Our target is a hemolysin-type calcium-binding region from an unclassified Pseudanabaena, possibly one domain of a larger protein. The site is mostly strands and loops, mixing aromatic side chains with charged ones and exposed backbone.

Here is the target: MTFFDLTNNSEFRSFFPGELSGFNQGVRAFEGNDTLVGSSDSETFNGNGGNDIISGNFGFDFIRGGRDNDTIDGEADNDIVNGNRGDDIVRGGENADVVRGGRGNDDLFGDRGRDTLIGDAGIDDLFGGQGSDTFVLRTDNAAFGIVNADAVRDFNAAENDRLGLDTRITVNDIILDDRVDYSGIFGGTTENDTVISIGSSGLILGVFLDTPLGEIAPRTDILPDSLIYGTG

And here is our starting nanobody: QVQLQESGGGLVQAGGSLRLSCAASGSVYSGFPAGWYRQAPGKQRELVAHSSARGGTTYADSVKGRFTISRDNAKNTVYLQMNSLKPEDTAVYYCNAYIKGTDGSAGFYWGQGTQVTVSS

The two are predicted to dock like this:
């Protein structure tokens, strides 16, 4: 026995410490709009289908929303959380988290700690929160127009937030342009934003709201593919 | 500095309507994502509705078709229109929003909660 299986019905399940001992592949919730609440243990949850609500509570948790529109909060400790498919709300919580949107138009929140936010495919909004956060913009998710681009909404150079890029490009292959205010599209202030694009194609990697390019360029890293593509 | 102020709760007969408001006070940037949560006695807090920064909306199944989240970004206010209220909607309703203040503060803020009581 390696999975703790729920049913295809909408279920509420709160786990106590030790309850998932012996189920080392974690919980499968299948269909239905499920609510899962973890314990102080490190748990693995998969919401599968339906609009699920999943909280890791304490422990190093691995959480997948699955299909449809999910709400995920890793809460305390270092978590790996992924909305998967659908328009998801994904929060890391406290401590250093890896927060992914997957496919669809996702809202990603690092909250507190040193977080890594990866919107993946679709039109995503990335909020690092407090702490030194890394915003990952994948070259295979670059957009044809500004309204379709991912938005980094709270980049903070004083907290040493960083831009992460995949290995397909170098920092010389991108163009940063901070001459325009896009608040009519994205909100925020009337301060200019930075659009980041791929020089060879003109495709847009993302928009950093209310952030001058001089704060982003020196805080740009090329990340190993295992970090970008290896976490669910 | 940044505070969320909820209003609009109260006592209402089943089948009635209420409109909750959540206004961000202080100097804040517009366009923040926000949602409404509720907690009935003896139950866990549950998501009721969420409005993304770009205006996408998500609803709990129990309120779809009856509740509508909306926002006025010029007023930094998020609303929850609650129609066809049922006794099981009785709860304390909380606003939760991710707000960037002009003073450099950023993060999630919770309101103090507003009681909604639906009598049969």
């Amino acid at each position: 026995m390696t999975f703790f299986d729920l049913t295809n019905n909408s279920e509420f399940r709160s786990f106590f410490p030790g309850e998932l001992s012996g189920f080392n592949q974690g919980v499968r919730a299948f269909e239905g709009n499920d609510t899962l609440v973890g314990s102080s243990d490190s748990e693995t949850f998969n919401g599968n289908g339906g609009n699920d609500i999943i909280s890791g509570n304490f422990g190093f948790d691995f959480i997948r929303g699955g299909r449809d529109n999910d709400t995920i909060d890793g809460e305390a400790d270092n978590d790996i959380v992924n909305g998967n498919r659908g328009d998801d709300i994904v929060r890391g919580g406290e401590n250093a988290d890896v927060v992914r949107g997957g496919r669809g138009n996702d809202d990603l929140f690092g909250d507190r700690g040193r977080d890594t936010l990866i919107g993946d495919a679709g039109i995503d909004d990335l909020f690092g929160g407090q702490g030194s956060d890394t915003f990952v913009l994948r070259t295979d998710n670059a957009a044809f127009g500004i309204v379709n681009a991912d938005a980094v909404r709270d980049f903070n150079a004083a907290e040493n937030d960083r831009l992460g890029l995949d290995t397909r490009i170098t920092v010389n292959d991108i163009i940063l342009d901070d001459r325009v205010d896009y608040s009519g599209i994205f909100g925020g202030t009337t301060e200019n934003d930075t659009v980041i694009s791929i020089g060879s194609s003109g495709l847009i990697l993302g928009v950093f709201l209310d952030t001058p390019l001089g704060e982003i360029a020196p805080r740009t890293d090329i990340l190993p593919d295992s970090l970008i593509y290896g976490t669910g | 500095q940044v505070q969320l102020q909820e209003s609009g709760g109260g006592l209402v007969q089943a089948g009635g309507s209420l409109r909750l408001s959540c206004a961000a006070s202080g100097s804040v940037y517009s366009g923040f994502p926000a949602g409404w949560y509720r907690q009935a006695p003896g139950k866990q807090r549950e998501l009721v509705a969420h409005s993304s920064a770009r205006g996408g909306t998500t609803y709990a199944d129990s309120v779809k078709g009856r509740f509508t989240i909306s926002r006025d970004n010029a007023k930094n206010t998020v609303y929850l229109q609650m129609n066809s209220l049922k006794p099981e909607d009785t709860a304390v309703y909380y606003c939760n929003a991710y707000i960037k203040g002009t003073d450099g503060s950023a993060g999630f803020y919770w309101g103090q909660g507003t009681q909604v009581t639906v009598s049969s």

Residues are numbered sequentially along each chain, without an antibody scheme. Every structure and outcome you'll meet is computed, and none has been measured at the bench. We compare each variant with the incumbent, the best design so far.

With Y29S, in CDR1, the binder is predicted to hold the target more firmly. Tyrosine lay against the target's Thr189, whereas serine sits against Gly188. The binder's Phe32 now reaches the target's Phe127 and Arg153, so the smaller residue may let the loop settle differently. This becomes the incumbent.

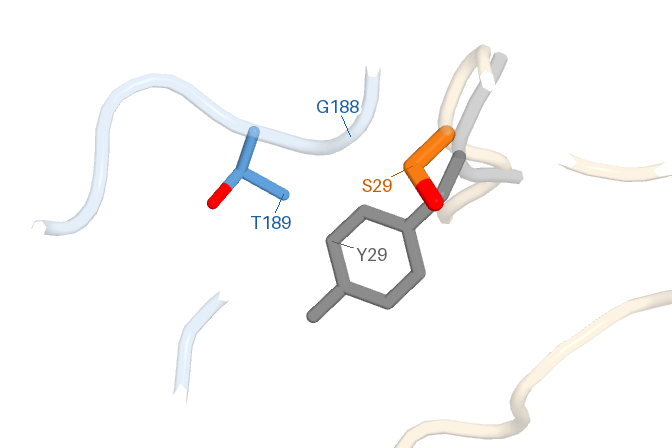
Y29S near the target's Gly188 and Thr189, with the old side chain gray, the new one orange and target residues blue. These views use one predicted model apiece and draw its polar contacts as dashes; some don't hold up in repeat predictions, and the text doesn't count them.

G31Q with A106Y is likely a setback. Gly31 made a backbone hydrogen bond to the target's Arg153, which glutamine only grazes. In CDR3, tyrosine meets the target's Asp154 as alanine did. The binder's Ser30 also loses its backbone bond to the target's Gly188. Lost backbone pairing may be the cost, and we keep neither mutation.

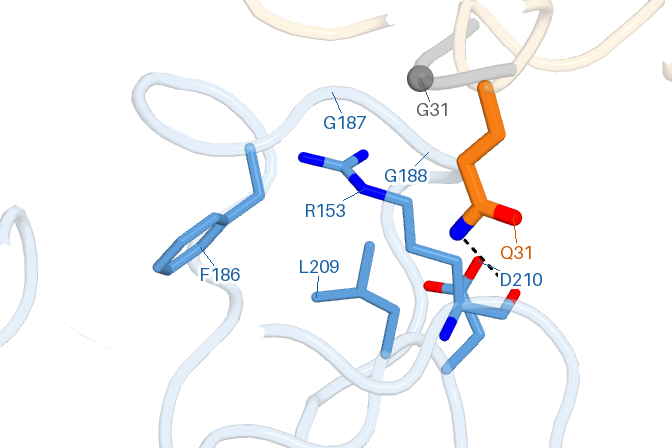
G31Q with the target's Arg153, Gly188, Leu209 and Asp210.

If we introduce K100R and G104W in CDR3, the binder is expected to bind more strongly. Lys100 hardly reached the target's Phe155. Arginine lies against the target's Asp154, forms a salt bridge with Asp210, and hydrogen-bonds to Thr211 and the backbone of Phe155 and Leu209. Its broad, positive tip can serve several oxygens at once, which plausibly suits this acidic patch. Meanwhile, position 104 trades a backbone bond to the target's Asn156 for bonds to Gln130 and Glu159. The mutations share the credit, and both go forward.

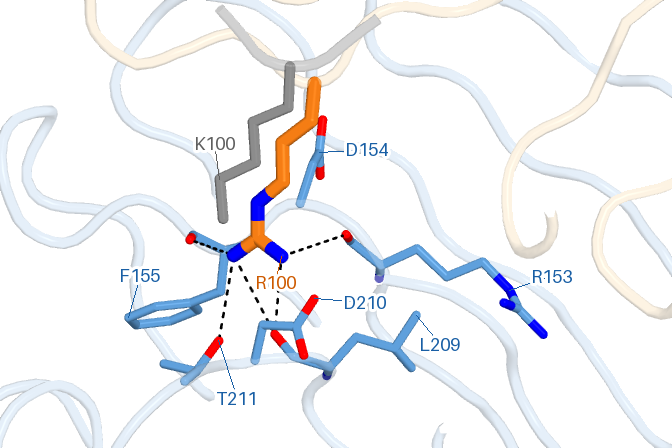
K100R among the target's Asp154, Phe155, Leu209, Asp210 and Thr211.

With Y98H and A106T, the modelled hold is far weaker. The binder's Tyr98 rested on the target's Phe109 and Phe127 while hydrogen-bonding to Asp154 and the Gly129 backbone, and its Ala106 sat against that same glycine. The variant has no reliable placement, so we can't read new contacts. Histidine may be too short for both of tyrosine's jobs, or threonine may crowd its neighbours.

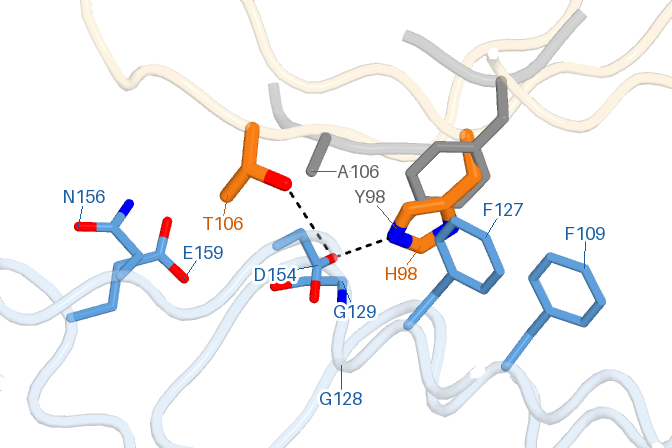
Y98H and A106T with the target's Phe109, Phe127, Gly129 and Asp154.

R100G is likely a major setback. Glycine has no side chain to reach the target's Asp210, Thr211 or nearby backbone, and no dependable pose emerges. This mutation comes alone, so we can pin the loss on replacing the arginine, though added loop flexibility may contribute.

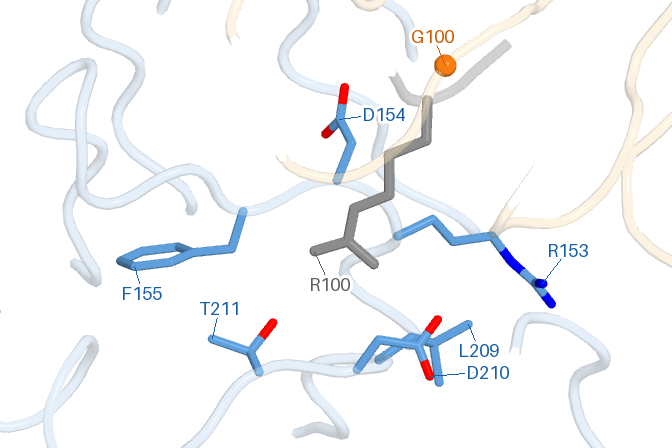
R100G beside the target's Asp154, Phe155, Asp210 and Thr211.

Give the incumbent G31I and S105R, and it is predicted to bind more strongly. Position 31 gives up its backbone bond to the target's Arg153, and isoleucine finds no stable partner, so that bond is evidently dispensable. In CDR3, Ser105 only brushed the target's Gln130, while the longer arginine lies against it. The binder's Arg100 now leans on the target's Arg153, as its Phe32 withdraws. These exchanges don't clearly explain the gain, but both mutations join the incumbent.

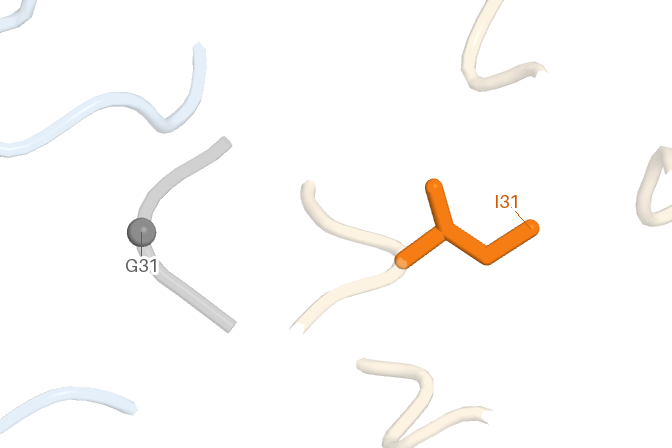
G31I, with the old binder laid onto the new pose and no target residue near enough to draw.

With F32Y and A53T, the binder holds the target far less firmly in the prediction. Phe32 skimmed the target's Phe127, whereas tyrosine hydrogen-bonds to the Gly188 backbone. In CDR2, threonine keeps alanine's contact with the target's Arg153 and adds Asp107, Asp125 and Phe127. Yet the binder's Arg100 loses its bonds to the target's Phe155, Leu209 and Thr211. The new contacts seem to come at the expense of more valuable ones.

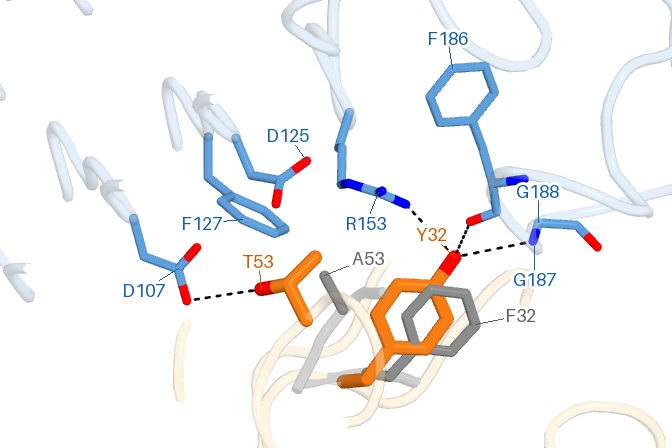
A53T and F32Y with the target's Asp107, Asp125, Phe127, Arg153 and Gly188.

R54S with R100P is likely a large step backward. In CDR2, Arg54 formed a salt bridge with the target's Asp125, rested on Phe186 and bonded to the backbone of Asp124 and Ala149. Serine is too short to span all that, and proline cannot donate Arg100's hydrogen bonds. The binder finds no convincing position, though losing Arg100 might account for that by itself.

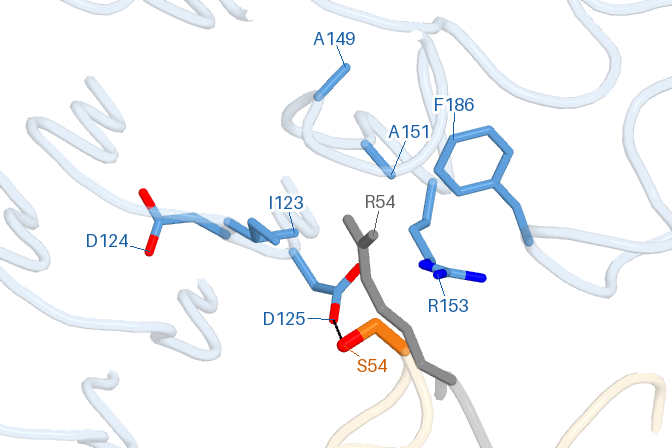
R54S with the target's Asp124, Asp125, Ala149 and Phe186.

If we make Y98S and R100Y, we expect much weaker binding. Serine takes away the ring that covered the target's Phe109 and Phe127. Tyrosine at 100 offers bulk, but lacks arginine's charge and its many hydrogen-bond donors. The pose is uncertain, and either change could be responsible.

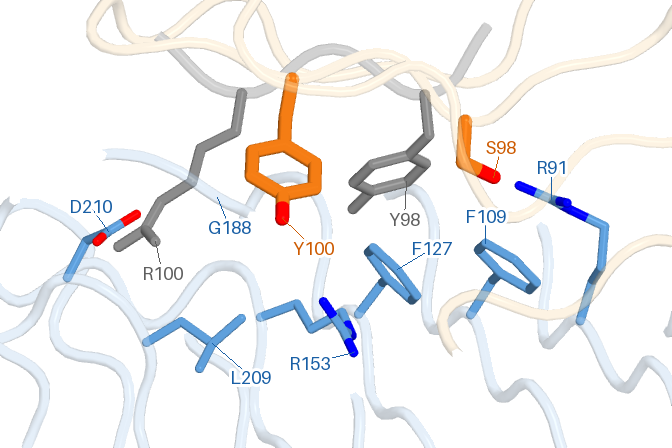
R100Y and Y98S with the target's Phe109, Phe127, Arg153, Leu209 and Asp210.

With S29G and R54W, the computed grip is far looser. Ser29 only lightly touched the target, while Arg54 was closely engaged around the target's Asp125, and tryptophan cannot replace a salt bridge. With no trustworthy pose, I suspect the lost arginine, although glycine might also loosen CDR1.

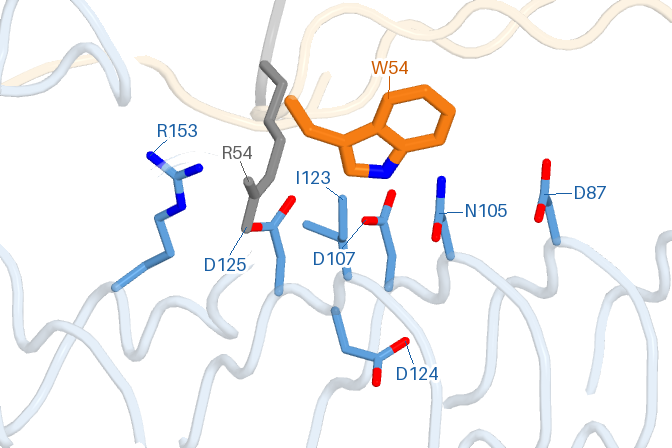
R54W with the target's Ile123, Asp124, Asp125 and Arg153.

Y98I with F108M is likely a serious setback. The binder's Phe108, in CDR3, lay against the target's Arg91 and Phe109, which Tyr98 also touches. Both replacements are hydrophobic, but neither has a flat ring, and isoleucine has no hydroxyl. No clear binding mode survives, suggesting that greasiness alone is not enough.

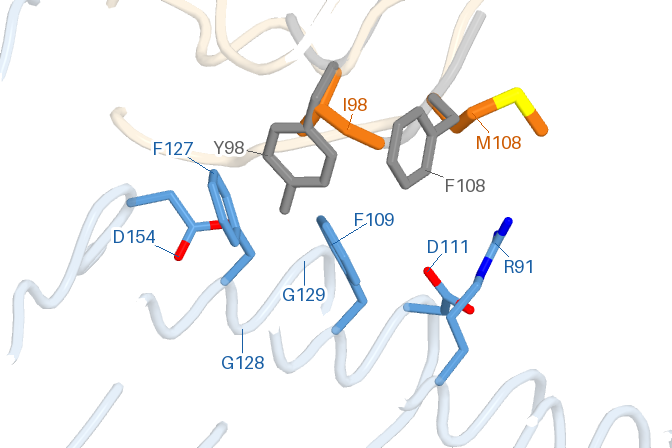
Y98I and F108M, laid onto the earlier design's pose, with the target's Arg91, Phe109, Phe127 and Asp154.

Apply S29T and F32L, and the binder is predicted to bind less strongly. Threonine rests on the target's Thr189, which serine just grazed, and leucine skims Phe127 as phenylalanine did. Farther off, the binder's Arg100 loses its bond to the target's Thr211. That may be the cost, since the local contacts explain little. The incumbent stays.

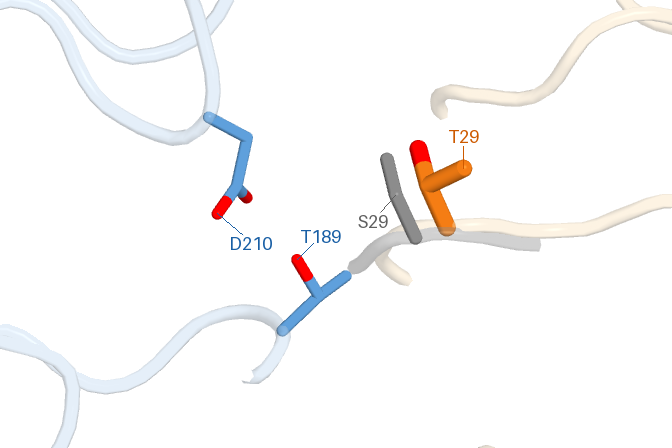
S29T beside the target's Thr189 and Asp210.

With F32V and F108V, the predicted hold is much weaker, and the binder's placement is unresolved. Phe32 had little contact to lose, though it might support its own loop. At 108, a short valine probably cannot cover the target's Arg91 and Phe109 as the ring did.

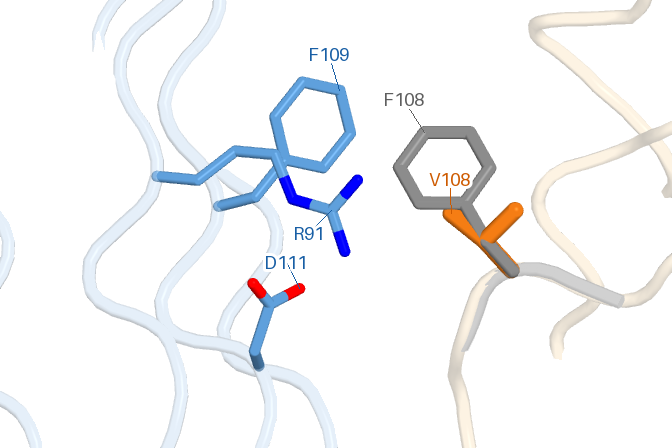
F108V, laid onto the earlier design's pose, with the target's Arg91, Phe109 and Asp111.

Y98D with F108W is likely far worse, and gives no credible pose. Aspartate removes a ring and would put negative charge near the target's Asp154. Tryptophan keeps position 108 aromatic, but we can't judge it apart from its companion.

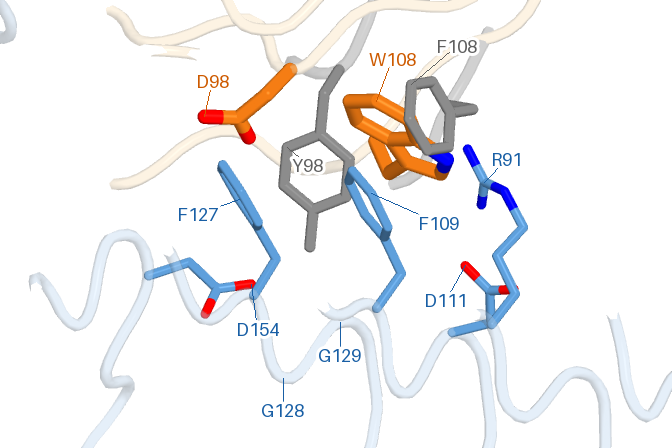
Y98D and F108W with the target's Arg91, Phe109, Phe127 and Asp154.

So our best design carries Y29S, G31I, K100R, G104W and S105R. It is predicted to bind far better than the start, with moderate confidence in the interface.

Here is its sequence: QVQLQESGGGLVQAGGSLRLSCAASGSVSSIFPAGWYRQAPGKQRELVAHSSARGGTTYADSVKGRFTISRDNAKNTVYLQMNSLKPEDTAVYYCNAYIRGTDWRAGFYWGQGTQVTVSS

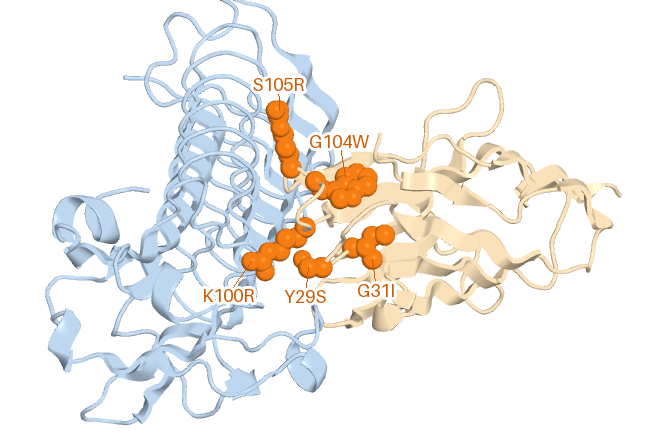
The final complex, with the target pale blue, the binder pale orange and side chains that differ from the start as orange spheres.

What does this target want? The predictions favor arginine at binder position 100, bonding to the target's backbone and Thr211, and this is our most direct evidence. They also favor arginine at 54 beside the target's Asp125, tyrosine at 98 joining the target's Phe109 and Phe127 to Asp154, and phenylalanine at 108 over Arg91 and Phe109, although those positions change only in paired mutations. The binder's Pro33 rests on the same aromatic patch, untested. Around the edges, serine is preferred to tyrosine at 29, and the best design keeps alanine at 53 and 106. The predictions warn against stripping out the central rings and arginines, and against new contacts that come at the price of Arg100's hydrogen bonds.